# Shaping a nanobody against a BppU N-terminal domain protein

The surface covered by this nanobody was a patch of beta strands and loops, with greasy side chains lying among many acidic ones. It belonged to a BppU N-terminal domain-containing protein from Halobacteria. All structures and binding effects described here were inferred by computation, not observed in an experiment.

Target sequence: MCESFYLKSGDTAPVLEAVLLDENGESIDLNDAEVQFRLQEPRGGSPVLNDAATSFDANGGIVRYSWSEDEISELTGRFRADFIVDYPDGSQETFPNDGFHDVIITD

Starting nanobody: QLQLVESGGGLVQAGGSLRLSCTASGSTYIMGWFRQGPGKEREFVAYINVKSGSTYYADSVKGRFTISRDNAKNTLYLQMNSLKSEDTAVYYCAALPSRNHPLLVWGKGTRVTVSS

Predicted complex (target, then binder):
């Protein structure tokens, strides 16, 4: 049931902006947390990209990822994307909790 | 496609109040407000979970701004009180159409100018 995010290889203007929600549909508190953006091929394996999120609004559970030119120019195809949150107590969660964001990069 | 139409922006003196409105053309899971001031990146202001009614505010607006929604009209409101020059920005309505939608949908924005 995931909606797809589309961009052209080499385009850095689109910002992926997500609201991180818990199992009850409420925003995640990101104060003092670390957030990573991960991009993987559909079949899994090592991520093709695993970078710190570009920015986030902790009170609202909002995270952003802006593509770098070097990264996006080398990628084409369908990918699974998610955000990984490392909490101050050492625990970790992956968002979306159920599934992934579908990212389609075309040349 | 979900469309969002903002209104209510304008020029106001510091210390004054404005109420912004945003009408959505379809279903939403979260509705909220963001703003972009001159030379700044877009920042979160407030949002409301449409189903639960839970509200979230940026620290810079807590106690001054109130977000609310009229479910019958599918309309989001932002009551802005005690306005400061720092609140000058284009205010964008934003919505998440469903829980798993990867992108916020954006309105065209309404300009708020707070003069001293």
């Amino acid at each position: 049931m995931c909606e797809s995010f589309y961009l052209k290889s080499g385009d850095t203007a689109p910002v992926l902006e997500a609201v991180l929600l818990d199992e009850n549909g409420e925003s995640i508190d990101l104060n003092d947390a670390e957030v990573q953006f991960r991009l993987q091929e559909p079949r899994g394996g090592s991520p093709v990209l695993n970078d710190a999120a570009t920015s986030f609004d902790a009170n609202g559970g909002i995270v952003r990822y802006s593509w770098s030119e070097d990264e996006i120019s080398e990628l084409t195809g369908r990918f699974r994307a998610d955000f990984i949150v490392d909490y101050p107590d050492g625990s970790q969660e992956t968002f979306p909790n159920d599934g992934f964001h579908d990212v389609i990069i075309t040349d | 496609q979900l469309q969002l139409v903002e209104s209510g922006g304008g020029l106001v003196q510091a210390g004054g109040s404005l109420r912004l409105s945003c009408t959505a053309s379809g279903s939403t899971y979260i509705m909220g407000w963001f703003r972009q001031g001159p030379g700044k990146e877009r920042e979160f202001v407030a949002y409301i979970n449409v189903k639960s009614g839970s509200t979230y505010y940026a620290d810079s607006v807590k106690g001054r701004f109130t977000i609310s929604r009229d479910n019958a009209k599918n309309t989001l409101y932002l009551q802005m009180n005690s306005l400061k020059s720092e609140d000058t920005a284009v205010y964008y309505c934003a919505a998440l159409p469903s829980r798993n939608h990867p992108l916020l949908v954006w309105g065209k924005g309404t300009r708020v100018t707070v003069s001293s």

A script chose the swaps, making each variant from the running best, which also served as its comparison. Residues are numbered sequentially along each chain, not by an antibody scheme.

1. The Ser52 to Ala variant showed poorer predicted binding. The serine hydroxyl had hydrogen-bonded to target Glu26, which alanine's methyl group cannot do. That may explain the loss, although the variant could not be placed reliably on the target. The starting design remained the running best.

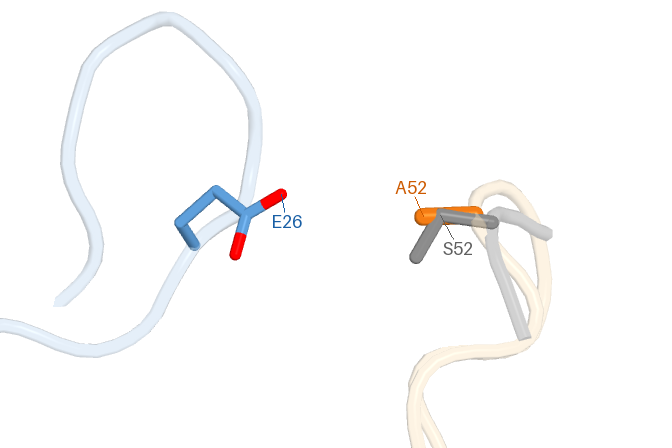
Ser52 to Ala beside target Glu26, with the old side chain in gray, the new one in orange and the target in blue. Here and below, any dashes link polar atoms that lie close in one sampled model; only those that persist from model to model count as bonds in the text.

2. Checked in silico, Pro102 to Gln looked like a large upgrade. Proline had rested against target Glu3 and His101. Glutamine lay against target Leu20, Leu21, Pro96 and His101, hydrogen-bonded to the Leu21 backbone, and paired its own backbone with that of target Val19. Its longer, flexible side chain and polar tip probably suited this mix of greasy surface and exposed backbone. Elsewhere, binder Arg42 gained a salt bridge to target Glu17, while binder Ser52 lost its bond to target Glu26. The swap was carried forward.

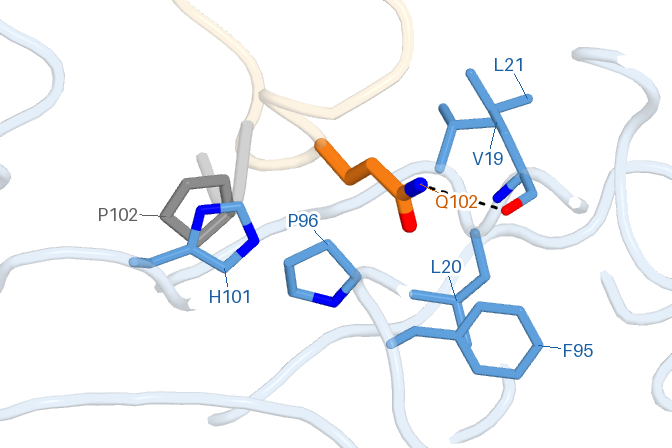
Pro102 to Gln near target Val19, Leu21 and Pro96, with the old binder laid onto the new pose.

3. Following Tyr47 to Asp, Tyr56 to Phe and Asn100 to Asp, the complex showed greatly impaired predicted binding. Binder Tyr47 had covered target Val19, Gly60 and Ile62, and both tyrosines had hydrogen-bonded to target Ser27. No trustworthy pose emerged for the variant. Removing those groups while adding negative charge against an acidic target could have hurt, but no single swap could be blamed.

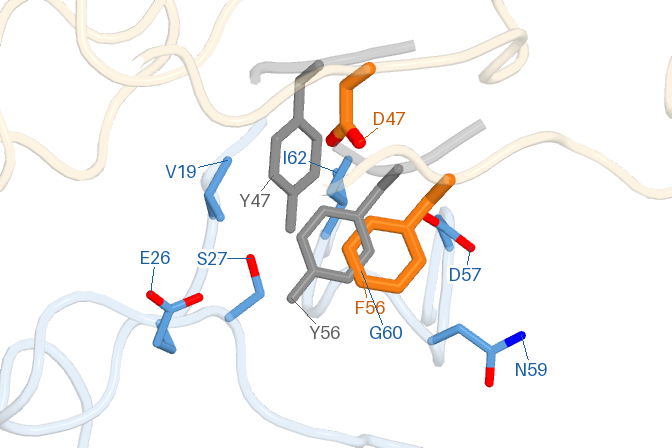
Tyr47 to Asp and Tyr56 to Phe, with target Val19, Ser27, Gly60 and Ile62.

4. The variant with Arg99 to Lys, Leu103 to Ile and Leu104 to Phe, modelled on the target, was seemingly a stronger binder. Lys99 kept a positive charge beside target Glu23, and Ile103 stayed against target Phe5, Leu16 and His101, though it left Phe83. Phe104 kept the backbone bond to target Glu17 and extended its contact to target Ala18. A closer hydrophobic fit along the strand may have helped, and all three swaps entered the running best together.

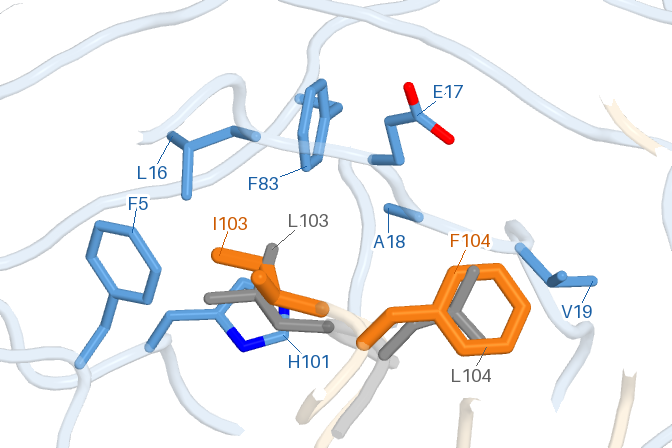
Leu103 to Ile and Leu104 to Phe, with target Phe5 and Leu16 through Val19.

5. According to the structural model, Gln102 to Leu decreased binding. Leucine kept the backbone pairing with target Val19 but settled against target Phe83, Phe95 and Pro96, giving up Leu20 and Leu21. Greasy contact apparently did not make up for glutamine's fit and its hydrogen bond to the target Leu21 backbone.

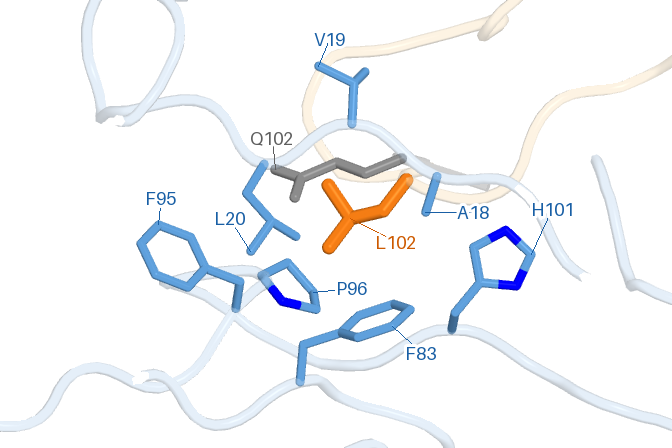
Gln102 to Leu among target Val19, Phe83, Phe95 and Pro96.

6. The variant combining Pro97 to Val, Asn100 to Asp and Gln102 to Gly showed poorer computed binding. Valine lost proline's contact with target Glu3, and aspartate brought a like charge near target Asp98. Glycine, having no side chain, retained only the backbone bond to target Val19. Any of these could have contributed, as could the lost salt bridge between binder Glu41 and target Arg64.

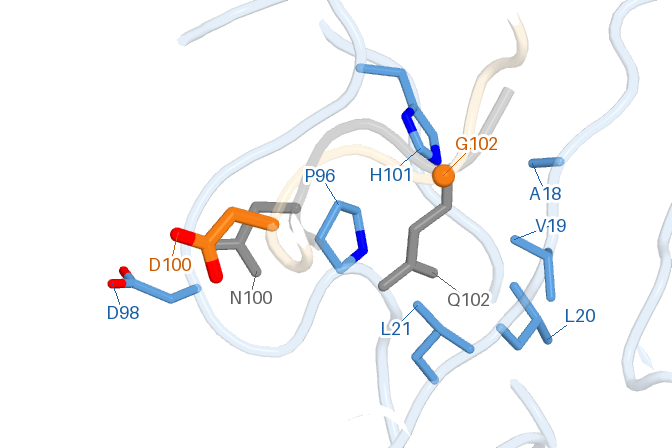
Gln102 to Gly and Asn100 to Asp, with target Val19, Leu21, Pro96 and Asp98.

7. Tested in silico, Ser54 to Lys, Leu96 to Thr and His101 to Gln looked like an upgrade. Lys54 only grazed target Glu26, and Thr96 only brushed target Val19. Gln101 touched target Cys2, whereas the binder's histidine had bonded to the target Glu3 backbone. Lysine's charge may have suited the acidic loop, but these light contacts did not clearly explain the gain. All three swaps were kept.

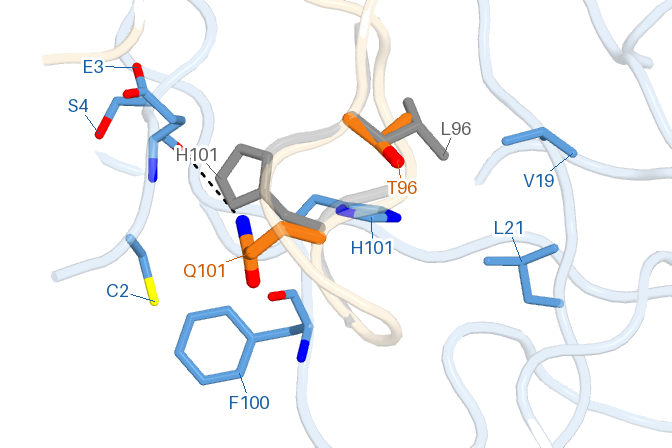
Binder His101 to Gln and Leu96 to Thr, with target Cys2, Glu3, Val19 and Leu21.

8. After Gln102 to Ala, the modelled complex showed severely impaired binding. The backbone bond to target Val19 survived, but alanine reached none of target Leu20, Leu21, Pro96 or His101. As a lone swap, this suggested that the glutamine side chain mattered well beyond the backbone pairing.

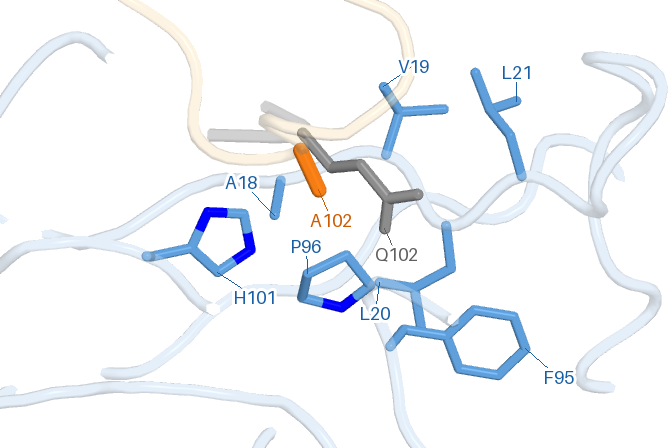
Gln102 to Ala, with target Val19, Leu20, Leu21 and Pro96.

9. Modelled in complex with the target, the Gln102 to Tyr variant appeared to be a much weaker binder. Tyrosine kept glutamine's partners, including the bond to the target Leu21 backbone, and even added target Phe95, so the local contacts did not explain the drop. The bulky ring may have shifted the wider interface, where binder Tyr47 lost its bond to target Ser27.

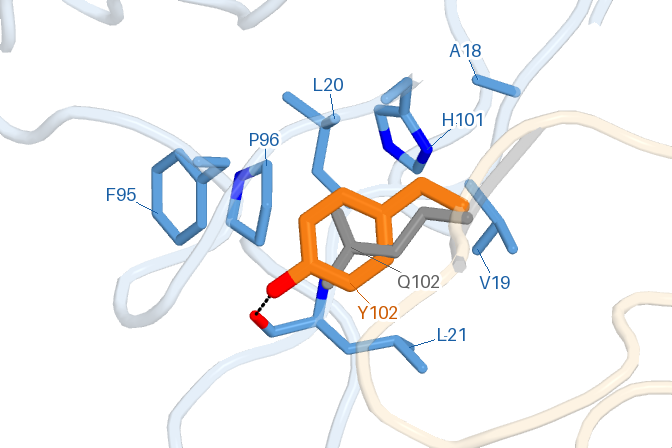
Gln102 to Tyr, with target Leu21, Phe95, Pro96 and His101.

10. In the structural model, Gln102 to Pro, Ile103 to Leu and Phe104 to Leu sharply decreased binding. These swaps restored the starting residues. Both leucines held the existing contacts, while proline lost target Leu20 and Leu21. That made position 102 the likeliest cause, in line with the second variant.

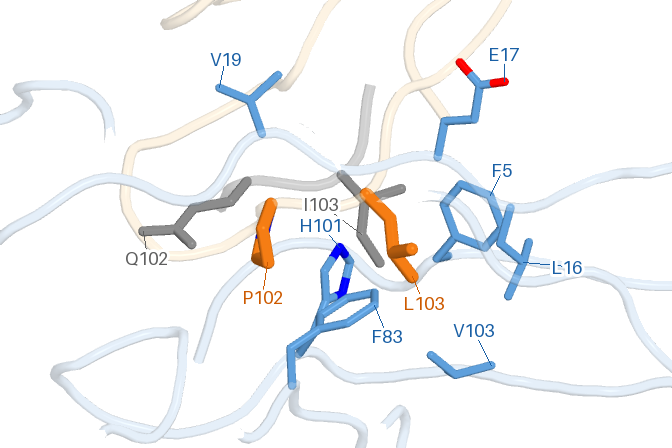
Gln102 to Pro and Ile103 to Leu, with target Phe5, Leu16, Val19 and Phe83.

11. The variant carrying Thr96 to Ser, Gln101 to Trp and Ile103 to Lys showed far poorer predicted binding. Serine still only skimmed target Val19, and tryptophan spread across target Cys2, Glu3 and His101. Lysine put a charged side chain against hydrophobic target Phe5 and Leu16, a plausible cost that was not tested alone.

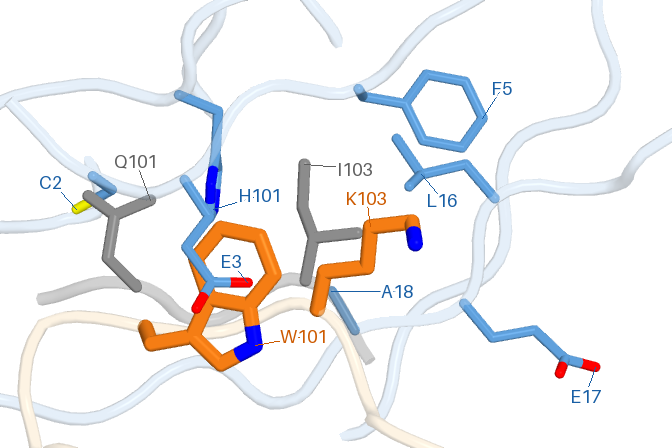
Ile103 to Lys and Gln101 to Trp, with target Cys2, Glu3, Phe5 and Leu16.

12. Checked by computation, Tyr47 to Gly looked like a downgrade. Tyrosine had lain over target Val19, Gly60 and Ile62 while hydrogen-bonding to target Ser27 and the Gly60 backbone. Glycine made no lasting contact. Binder Tyr56 also lost its bond to target Ser27, hinting that one ring helped position the other.

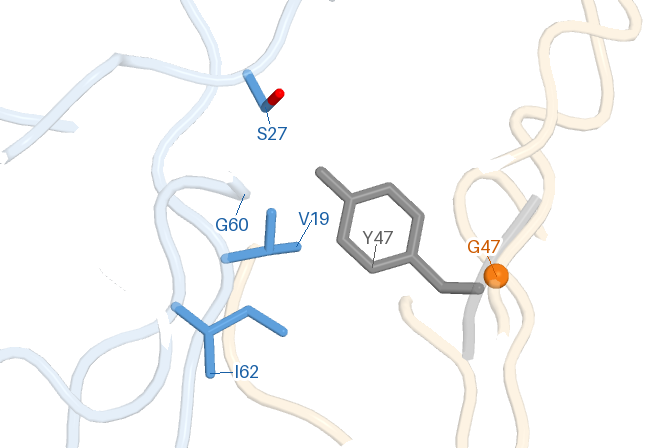
Tyr47 to Gly, with target Val19, Ser27, Gly60 and Ile62.

13. Following Asn100 to Thr, the complex showed essentially unchanged predicted binding. Asparagine had leaned on target Pro96 and Asp98, which threonine touched only lightly. Either small polar residue seemed acceptable here, and the running best kept asparagine.

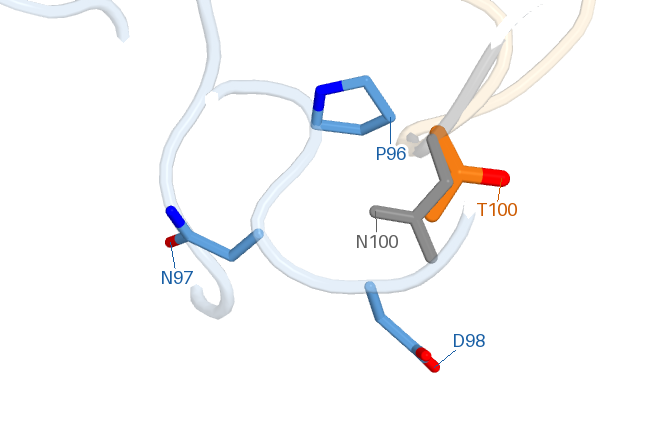
Asn100 to Thr beside target Pro96, Asn97 and Asp98.

14. The variant with Tyr29 to Ile, Tyr56 to Phe and Gln102 to Ser was, as modelled, seemingly a far weaker binder. Ile29 scarcely reached target Leu21 and Gly25, where tyrosine had rested. Phe56 stayed on target Asn59 and Gly60 but lacked the hydroxyl for target Ser27. Ser102 bonded to the target Val19 backbone yet lost glutamine's other partners. Each swap gave something up, so the cost may have been shared.

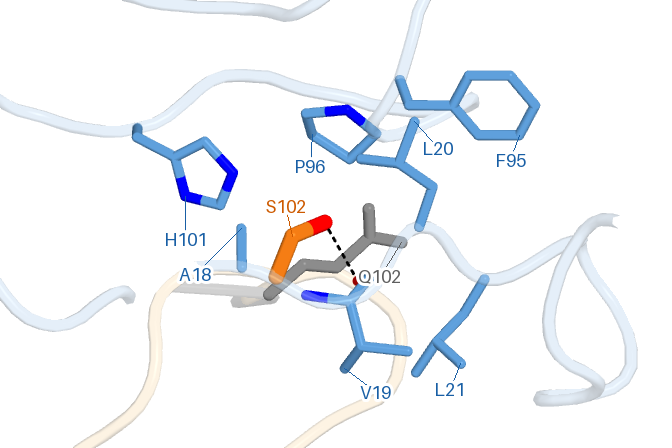
Gln102 to Ser, with target Val19, Leu20, Leu21 and Pro96.

15. According to the model, Gln102 to Leu, now made on the newer running best, again decreased binding. Leucine met target Phe95, Pro96 and His101, but once more let go of target Leu20 and Leu21, and binder Tyr47 lost its bond to target Ser27. Similar size without the amide did not seem sufficient.

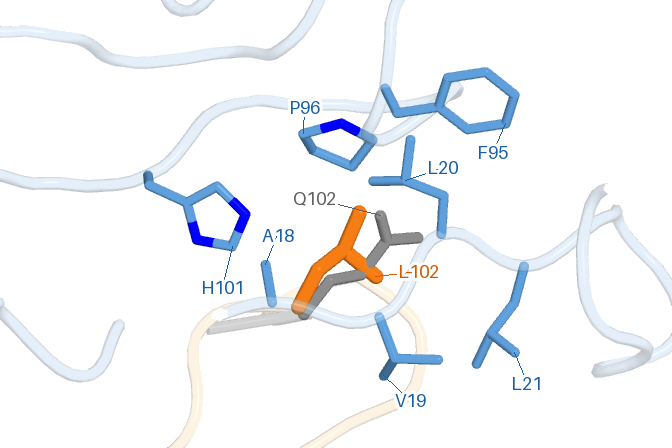
Gln102 to Leu, with target Leu21, Phe95, Pro96 and His101.

16. The Ile103 to Tyr variant showed poorer computed binding. Tyrosine gained hydrogen bonds to the backbone of target Glu3 and Ser4 but lost contact with target Phe5. This spot probably suited a compact hydrophobic side chain better than a long ring with a polar tip.

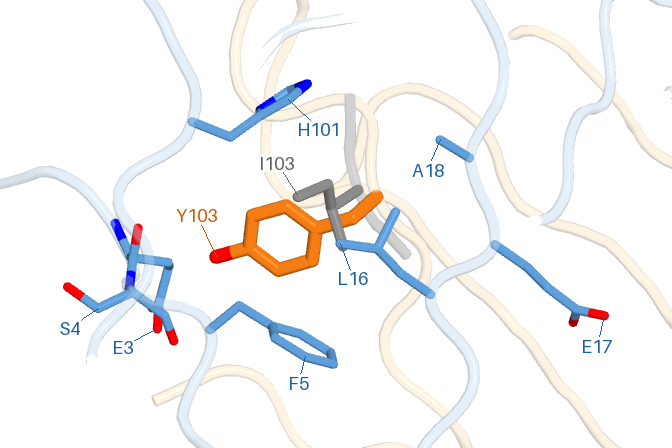
Ile103 to Tyr, with target Glu3, Ser4, Phe5 and Leu16.

17. Examined in silico, Tyr47 to His, Asn49 to Thr and Ile103 to Pro looked like a major downgrade. Histidine preserved tyrosine's hydrogen bonds but no longer covered target Val19 or Ile62. Threonine traded a bond to the target Gly25 backbone for one to target Glu26. Proline left target Leu16 and hardly met Phe5. The loss of hydrophobic contact at binder positions 47 and 103 offered a likely explanation.

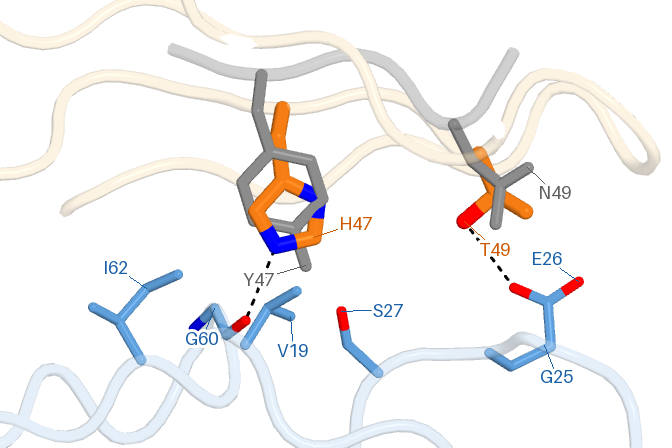
Tyr47 to His and Asn49 to Thr, with target Gly25, Glu26, Ser27 and Gly60.

The best design overall was variant 7, which had a confidently modelled interface and was predicted to bind far better than the start. It carried Ser54 to Lys, Leu96 to Thr, Arg99 to Lys, His101 to Gln, Pro102 to Gln, Leu103 to Ile and Leu104 to Phe.

Final nanobody: QLQLVESGGGLVQAGGSLRLSCTASGSTYIMGWFRQGPGKEREFVAYINVKSGKTYYADSVKGRFTISRDNAKNTLYLQMNSLKSEDTAVYYCAATPSKNQQIFVWGKGTRVTVSS

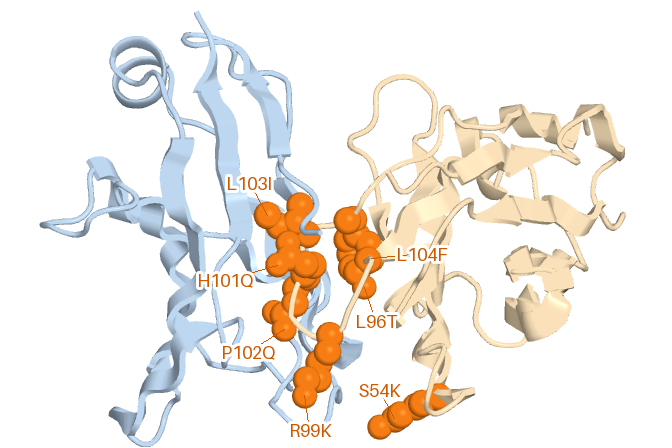
The final complex, with the target in pale blue, the binder in pale orange and the side chains that differ from the start as orange spheres.

For this target, the predictions favor a binder whose residues 102 to 104 run along the strand at target Glu17 to Val19, bonding backbone to backbone. The clearest preference is for glutamine at binder position 102, reaching target Leu20 and Leu21 with a slim, polar side chain. Position 103 favors a branched hydrophobic residue against target Phe5 and Leu16, and phenylalanine fits at 104, though it was never tested alone.

Binder Tyr47 provides another predicted anchor, combining a broad ring with hydrogen bonding, and binder Tyr29 and Tyr56 appear to support it. Lysines at binder positions 54 and 99 seem compatible with the target's acidic loop, while position 100 tolerates asparagine or threonine. The predictions argue against shrinking, enlarging or removing the polarity of Gln102, stripping the ring from position 47, or placing tyrosine at 103. With less certainty, since they came in combined swaps, they also disfavor lysine or proline at 103 and new acidic residues facing this already acidic surface.